A phenylalanine set in a helix, between acidic neighbors, is the most distinctive residue of the site studied here. It belongs to a ribosomal subunit interface protein from Alphaproteobacteria, of which the sequence shown may be a single domain. The binder is a nanobody, numbered sequentially along its chain. All structures and outcomes described here are computed, not measured.

Target sequence: MQVILHNHDAVHGFESAQEFAEDVLGRALKGKSDKLTRVEIWISDENSHKGGADDKRCSMEAHPKGRKPVGVKNFAADIPAAIRGAATKLSHALEHELRK

Starting nanobody: QVQLVESGGGLVQTGGSLRLSCAASGRTSSIYWMGWFRQAPGKEREFVSSILWSDGYTFYANSVKGRFTISRDNAKNTVYLQMNSLKAEDTAVYYCAAITSSSFRLSDSSGYAYWGQGTQVTVSS

Computed backbone of the complex, before any changes:
């Protein structure tokens, strides 16, 4: 399973984001990763000029072998929390898809 | 202003265990991540482990995964590093450190605003 973090200026200052995302998804998708080709990740700051709560967005798209992609999104106050919440949602969404 | 005080360092044989403690005081509500770095003589300070203050998510350097466990005690504002299966290369001064800002580099010392004085860990054969 390949993890692709799309580089955006919104992740400035989190130089370990790729390594962190790999750790998070390795835990969240344990037992499912062999059924995937890749997971693609997008991170953005939805309200950077407002300073509002839960203004970091993490979107993930998993690509199961021979099946349609599964996508999720999560909002949180910081980038690590946004990634972790998205990975949890992705694990749950994949459970349904891979049972078929 | 956050104050960090490490304890629990010492001399231990290869294969042994030690538990380090780091007590936080002051404006502890501002802590975002709290973690451990180590520095051997003549080497750069190296990331060991960090824990997310709010919910306890743990992150480890590859060199210590499976051997070291970071944890926290919310009631005592204290972070622990349980070090098992110690090797000679684990010999270093261990520093507790804290991130208090939203912009950070988790595995890079430049992301940490507050530091303890360090505690020596020596692993002998």
């Amino acid at each position: 399973m390949q993890v692709i973090l799309h580089n955006h200026d919104a992740v400035h200052g989190f130089e370990s984001a790729q390594e962190f995302a790999e750790d998070v998804l390795g835990r969240a998708l344990k037992g499912k990763s062999d059924k995937l080709t890749r997971v693609e990740i997008w991170i953005s700051d939805e309200n950077s000029h407002k300073g509002g709560a839960d203004d970091k967005r993490c979107s993930m798209e998993a690509h199961p072998k021979g099946r349609k992609p599964v996508g999720v999104k999560n909002f949180a106050a910081d980038i690590p929390a946004a990634i972790r919440g998205a990975a949890t949602k992705l694990s749950h969404a994949l459970e349904h898809e891979l049972r078929k | 202003q956050v104050q960090l005080v490490e304890s629990g360092g010492g001399l231990v044989q290869t294969g042994g265990s030690l538990r380090l403690s780091c007590a936080a005081s002051g404006r502890t509500s501002s802590i975002y991540w709290m973690g451990w770095f180590r520095q051997a003589p003549g080497k750069e300070r190296e990331f060991v482990s960090s824990i997310l203050w709010s919910d306890g998510y743990t992150f480890y350097a590859n060199s210590v995964k499976g051997r070291f466990t970071i944890s926290r005690d919310n009631a005592k504002n204290t972070v622990y590093l349980q070090m098992n299966s110690l090797k000679a290369e684990d010999t270093a001064v261990y520093y507790c450190a804290a991130i208090t800002s939203s912009s950070f580099r988790l595995s890079d010392s430049s992301g940490y605003a507050y530091w303890g004085q360090g505690t020596q860990v020596t692993v002998s054969s």

Each variant is made from the best design so far, called the template, and compared with it. Mutations are always in the nanobody, which at the start has no reliable modelled position on the target.

Mutating tyrosine 57 to arginine in CDR2 is predicted to weaken binding. An aromatic ring gives way to a flexible positive side chain, but neither design docks convincingly, so contacts cannot explain the loss.

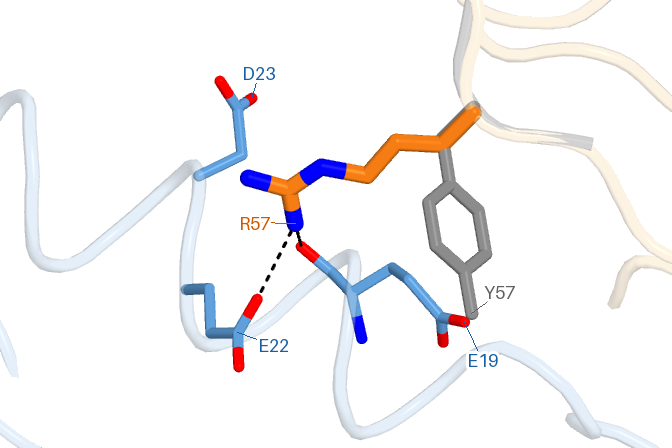
Tyrosine 57 to arginine near target Glu19, Glu22 and Asp23, with the old binder laid onto the new pose; the old side chain is gray, the new one orange and the target's residues blue. Dashes in these pictures mark polar contacts in a single prediction; a bond that most other predictions lack is treated as absent in the text.

Leucine 52 to valine and tyrosine 57 to serine in CDR2, together with serine 107 to phenylalanine in CDR3, give a predicted loss. The placement remains uncertain, and the three effects cannot be separated.

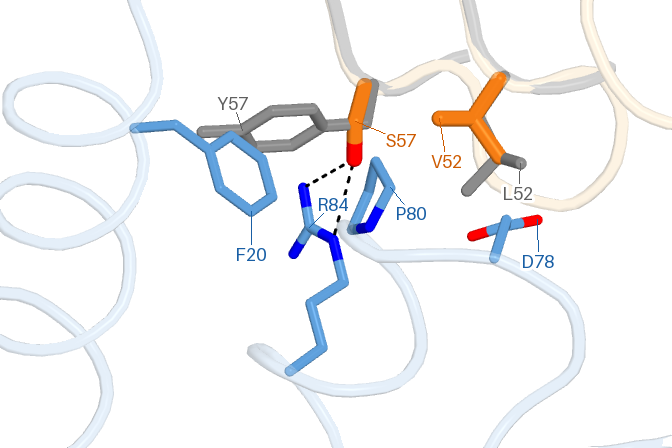
Tyrosine 57 to serine and leucine 52 to valine near target Phe20, Asp78, Pro80 and Arg84, with the old binder laid onto the new pose.

Arginine 105 to serine in CDR3 leaves predicted binding about the same. Removing the charge does not settle the nanobody on the target, and the starting design remains the template.

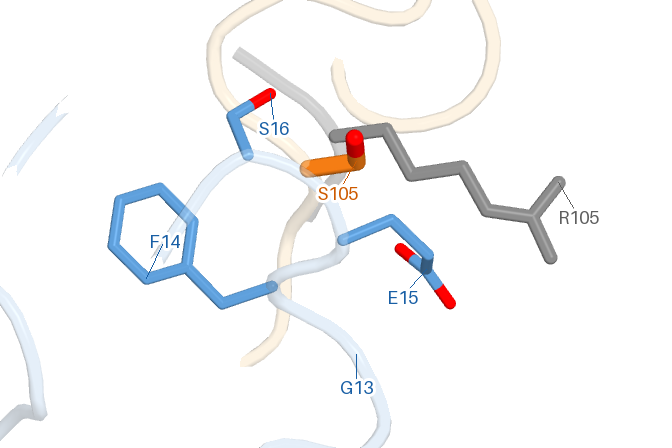
Arginine 105 to serine, with target Gly13, Phe14, Glu15 and Ser16.

Leucine 106 to tyrosine in CDR3 is computed to be favorable. A well-defined complex now appears, with the new ring lying against target Phe20. Contact between the two aromatic side chains plausibly helps anchor the loop, and this variant becomes the template.

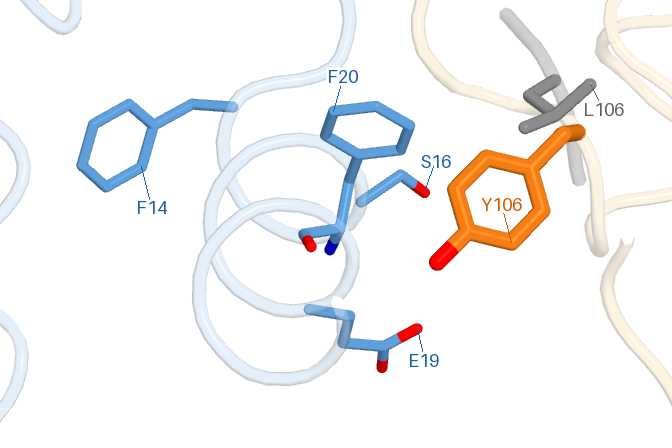
Leucine 106 to tyrosine, with target Phe14, Ser16, Glu19 and Phe20.

With serine 54 to threonine in CDR2, predicted binding is much weaker. The template's serine hydrogen-bonds to target Asp78, whereas the variant has no dependable placement. Threonine keeps the hydroxyl and adds only a methyl group, so the contacts do not account for so large a loss.

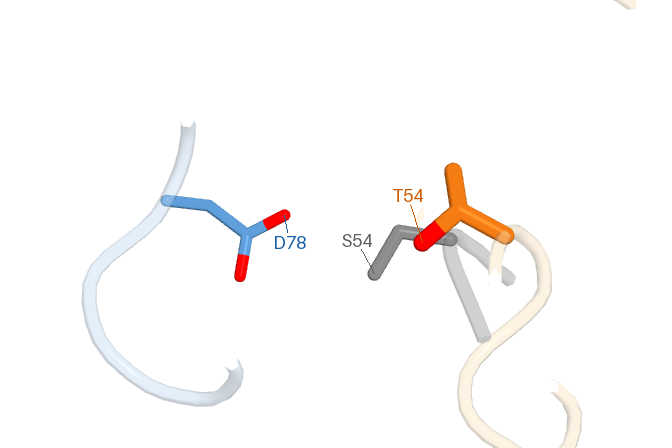
Serine 54 to threonine, with target Asp78.

Threonine 58 to glutamine in CDR2 is predicted to be tolerated, with no clear gain, and is not kept. Both residues hydrogen-bond to target Arg27 through their backbone, an interaction that needs no particular side chain.

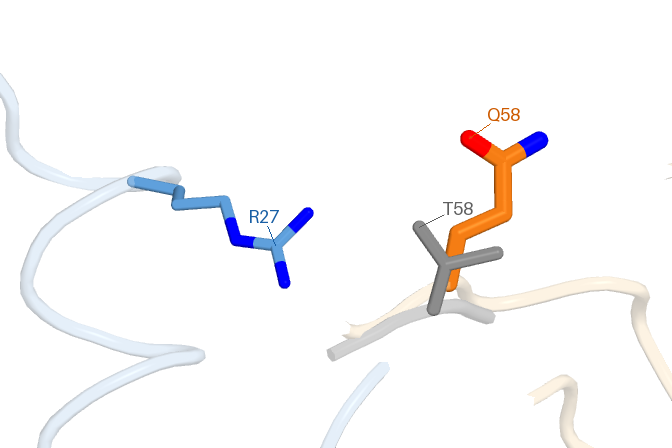
Threonine 58 to glutamine, with target Arg27.

At the same position, threonine 58 to isoleucine is computed to be unfavorable. The docking becomes uncertain, and the backbone bond to Arg27 can no longer be assigned. Since glutamine is accepted, the position may prefer a polar side chain.

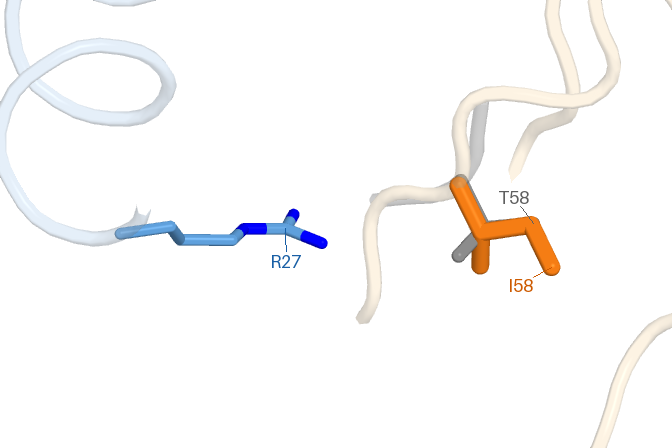
Threonine 58 to isoleucine, with target Arg27.

Combining tyrosine 57 to tryptophan with two CDR3 mutations, phenylalanine 104 to leucine and tyrosine 106 to arginine, produces a large predicted loss. In the template, Tyr57 rests against target Phe20, Val24, Arg27 and Arg84 and hydrogen-bonds to Asp23 and Arg27. Phe104 sits in a largely hydrophobic target patch that includes Ala17, Phe20, Ile79, Pro80 and Ile83, and Tyr106 also meets Phe20. Altering all of these partners of Phe20 leaves no credible complex, though no single mutation can be blamed.

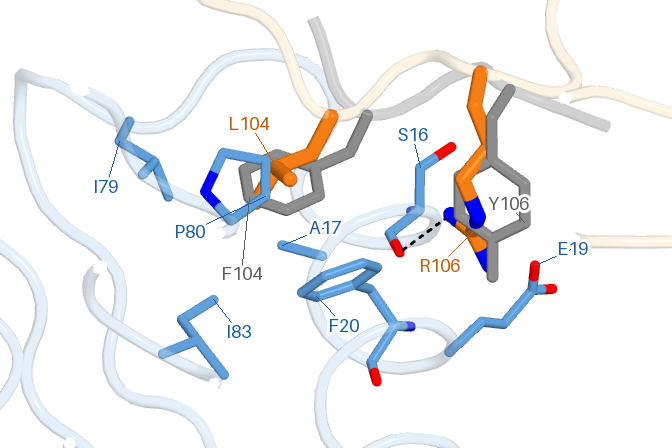
Phenylalanine 104 to leucine and tyrosine 106 to arginine, with target Ser16, Ala17, Glu19, Phe20, Ile79, Pro80 and Ile83.

Serine 54 to threonine, joined by serine 103 to asparagine and serine 107 to tryptophan in CDR3, is predicted to be strongly damaging. Of the three serines, only Ser54 has a steady target contact, its bond to Asp78. The variant cannot be placed reliably. Because Thr54 alone has that effect on this template, the result says little about the other two mutations.

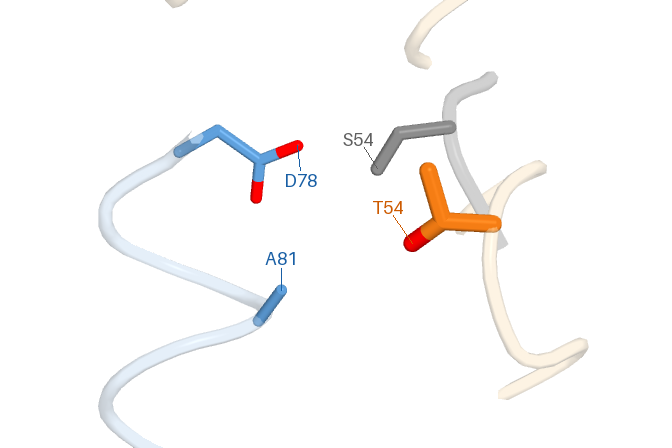
Serine 54 to threonine, with target Asp78 and Ala81.

Predicted binding is far weaker after three CDR2 mutations: serine 54 to arginine, aspartate 55 to serine and tyrosine 57 to lysine. They remove the hydroxyl that bonds to target Asp78, the carboxylate that forms a salt bridge with Arg84, and the ring that lies among Phe20, Val24 and Arg27. No clear binding mode survives. Added positive charge near the target's Arg27 and Arg84 may contribute.

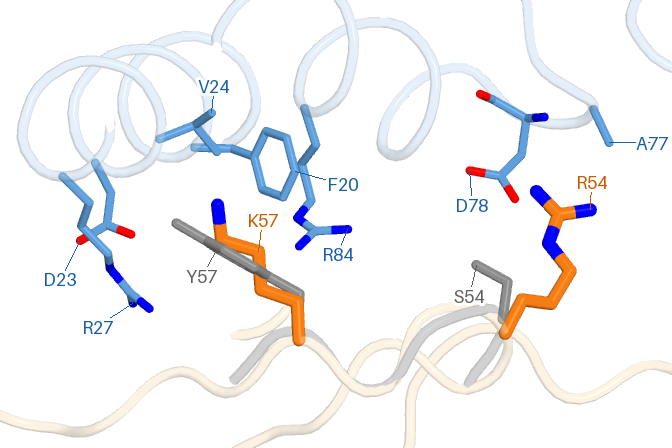
Tyrosine 57 to lysine and serine 54 to arginine, with the variant laid onto the earlier pose near target Phe20, Asp23, Val24, Arg27, Ala77, Asp78 and Arg84.

Serine 103 to asparagine, phenylalanine 104 to leucine and serine 107 to tryptophan together yield a large predicted gain. Where Ser107 had no lasting contact, Trp107 lies across target Glu19, Phe20 and Asp23. Leu104 gives up the phenylalanine's contacts with Val11, Ile79 and Ile83 but keeps Ser16, Ala17, Phe20 and Pro80. It also reaches Phe14 and forms a backbone-to-backbone hydrogen bond with Glu15. Asn103 only grazes Glu15 and Ser16.

The nanobody also shifts on the target. Its Phe59 gains contact with Val24 and Arg84, and its Tyr60 backbone bonds to Arg27, while its Tyr32 draws back from Asp78 and Pro80 and its Tyr57 leaves Phe20. Broader coverage of the Phe20 helix is a plausible reason for the gain, but no mutation is isolated, and each has also appeared in a losing combination. All three enter the template.

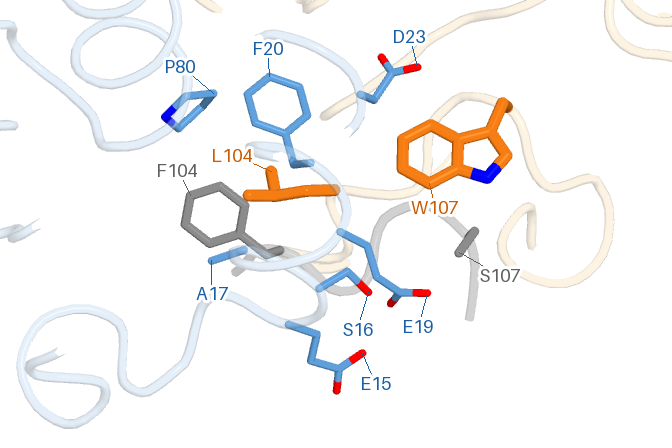
Phenylalanine 104 to leucine and serine 107 to tryptophan, with target Glu15, Ser16, Ala17, Glu19, Phe20, Asp23 and Pro80.

Serine 54 to lysine is predicted to weaken binding greatly. Although its charge complements target Asp78, the lysine finds no stable partner and the serine's hydrogen bond is gone. The neighboring nanobody Asp55 gains contact with Ala81 but loses its salt bridge to Arg84. A long side chain here appears to disturb the polar contacts of the loop.

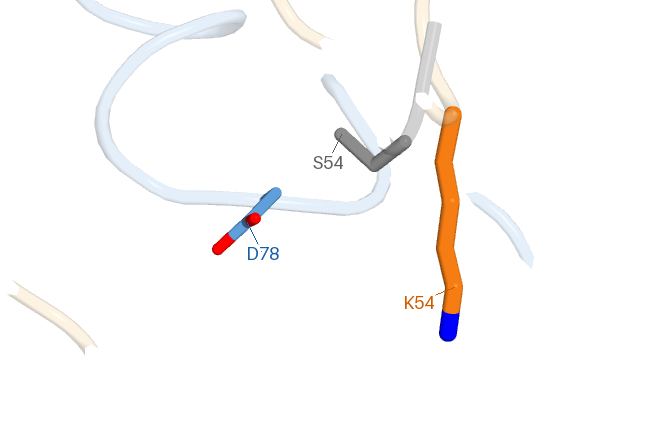
Serine 54 to lysine, with target Asp78.

For serine 102 to asparagine in CDR3, the result is a predicted loss. Asparagine keeps the hydrogen bond to the backbone of target Gly13 and the contact with Phe14, and adds packing on Gly13 and a backbone bond with Glu15. Elsewhere, nanobody Phe59 loses contact with Arg84. That may offset the local additions, but the contacts give no clear explanation.

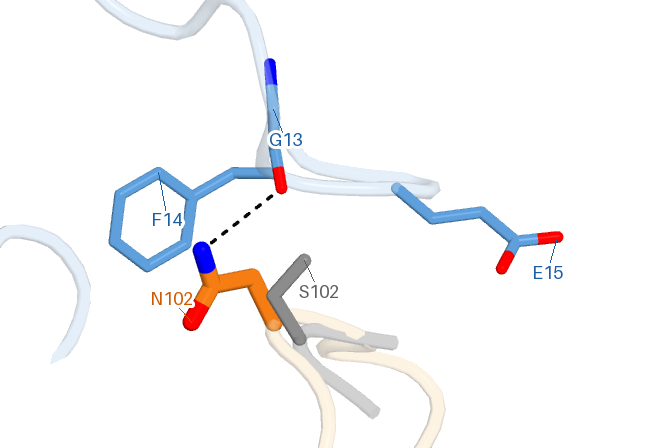
Serine 102 to asparagine, with target Gly13, Phe14 and Glu15.

Tyrosine 32 to valine in CDR1, leucine 52 to arginine and tryptophan 107 to threonine are jointly computed to be highly unfavorable. In the template, Tyr32 only brushes the target, Leu52 rests on Pro80, and Trp107 covers Glu19, Phe20 and Asp23. The variant has no settled position. Losing the large ring and putting a charge against a nonpolar surface could each contribute.

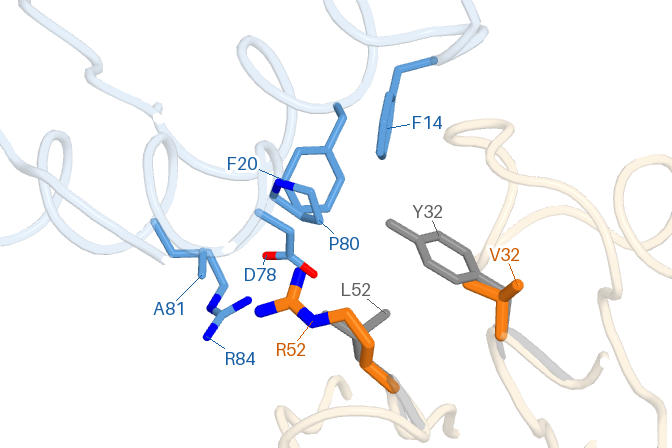
Leucine 52 to arginine and tyrosine 32 to valine, with the variant laid onto the earlier pose near target Phe14, Phe20, Asp78, Pro80, Ala81 and Arg84.

Tryptophan 33 to phenylalanine in CDR1 is predicted to strengthen binding. Both rings contact target Phe20, but with the smaller one, nanobody Tyr32 returns to Asp78 and Pro80, and Leu52 reaches Ala81. The Phe59 contact with Arg84 and the Tyr60 backbone bond to Arg27 are lost. The reduced bulk may let the loops sit closer around Pro80. This mutation is carried forward.

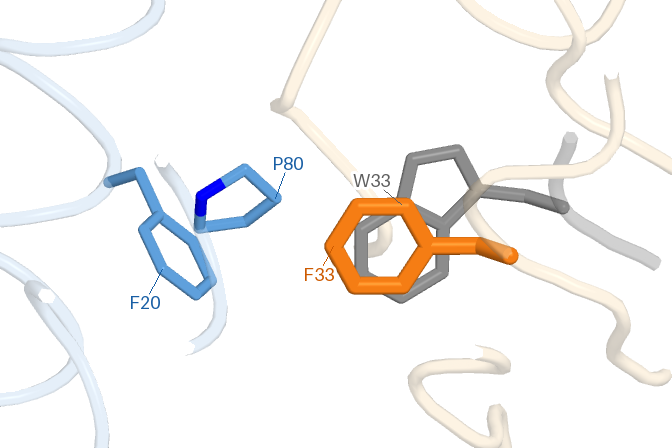
Tryptophan 33 to phenylalanine, with target Phe20 and Pro80.

On this template, serine 54 to threonine makes little difference to predicted binding and is not adopted. Threonine retains the hydrogen bond to target Asp78 and also packs against that residue. Its earlier large loss therefore seems to depend on the surrounding design, perhaps because that complex was more easily unsettled.

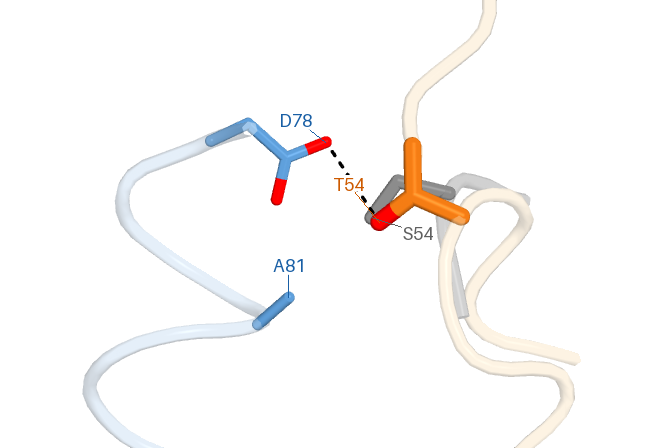
Serine 54 to threonine, with target Asp78 and Ala81.

Aspartate 108 to serine in CDR3 is computed to be roughly neutral. Neither side chain engages the target consistently, and a new contact between nanobody Phe33 and target Pro80 brings no clear benefit. The template is unchanged.

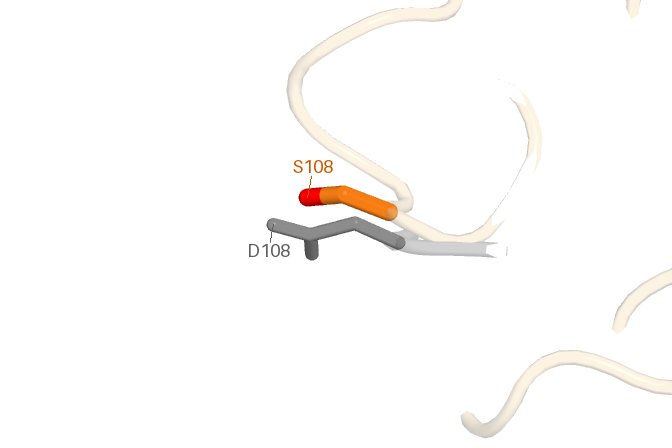
Aspartate 108 to serine, with no target residue close enough to be drawn.

The best design carries tryptophan 33 to phenylalanine, serine 103 to asparagine, phenylalanine 104 to leucine, leucine 106 to tyrosine and serine 107 to tryptophan. Its predicted binding is far stronger than that of the starting nanobody, and its interface is modelled with confidence.

Final nanobody: QVQLVESGGGLVQTGGSLRLSCAASGRTSSIYFMGWFRQAPGKEREFVSSILWSDGYTFYANSVKGRFTISRDNAKNTVYLQMNSLKAEDTAVYYCAAITSSNLRYWDSSGYAYWGQGTQVTVSS

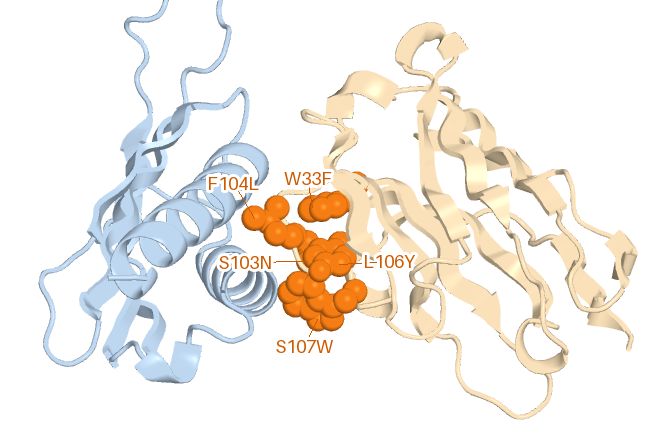
The whole final complex, with the target pale blue, the binder pale orange and the side chains that differ from the start as orange spheres.

The predictions favor a binder that surrounds target Phe20 with aromatic and hydrophobic side chains, here Phe33, Phe59, Leu104, Tyr106 and Trp107. Size matters, since phenylalanine does better than tryptophan at position 33. Beside this core, the binder's Tyr32, Leu52 and Leu104 cover target Pro80, and its Tyr57 rests on Arg84.

Polar contacts complete the modelled interface. A small hydroxyl-bearing residue at binder position 54, most dependably serine, bonds to target Asp78, and Asp55 pairs with Arg84. The binder's Tyr106 hydrogen-bonds to Asp23 and Arg27, the backbones of its Ser102 and Leu104 bond to Ser16, and its Arg105 forms a salt bridge with Glu19. Framework Lys65 lies close to the like charge of target Arg27, a possible liability that is untested.

The predictions disfavor lysine at binder position 54, arginine at 57, isoleucine at 58 and asparagine at 102, as well as combinations that strip rings from around Phe20 while adding positive charge.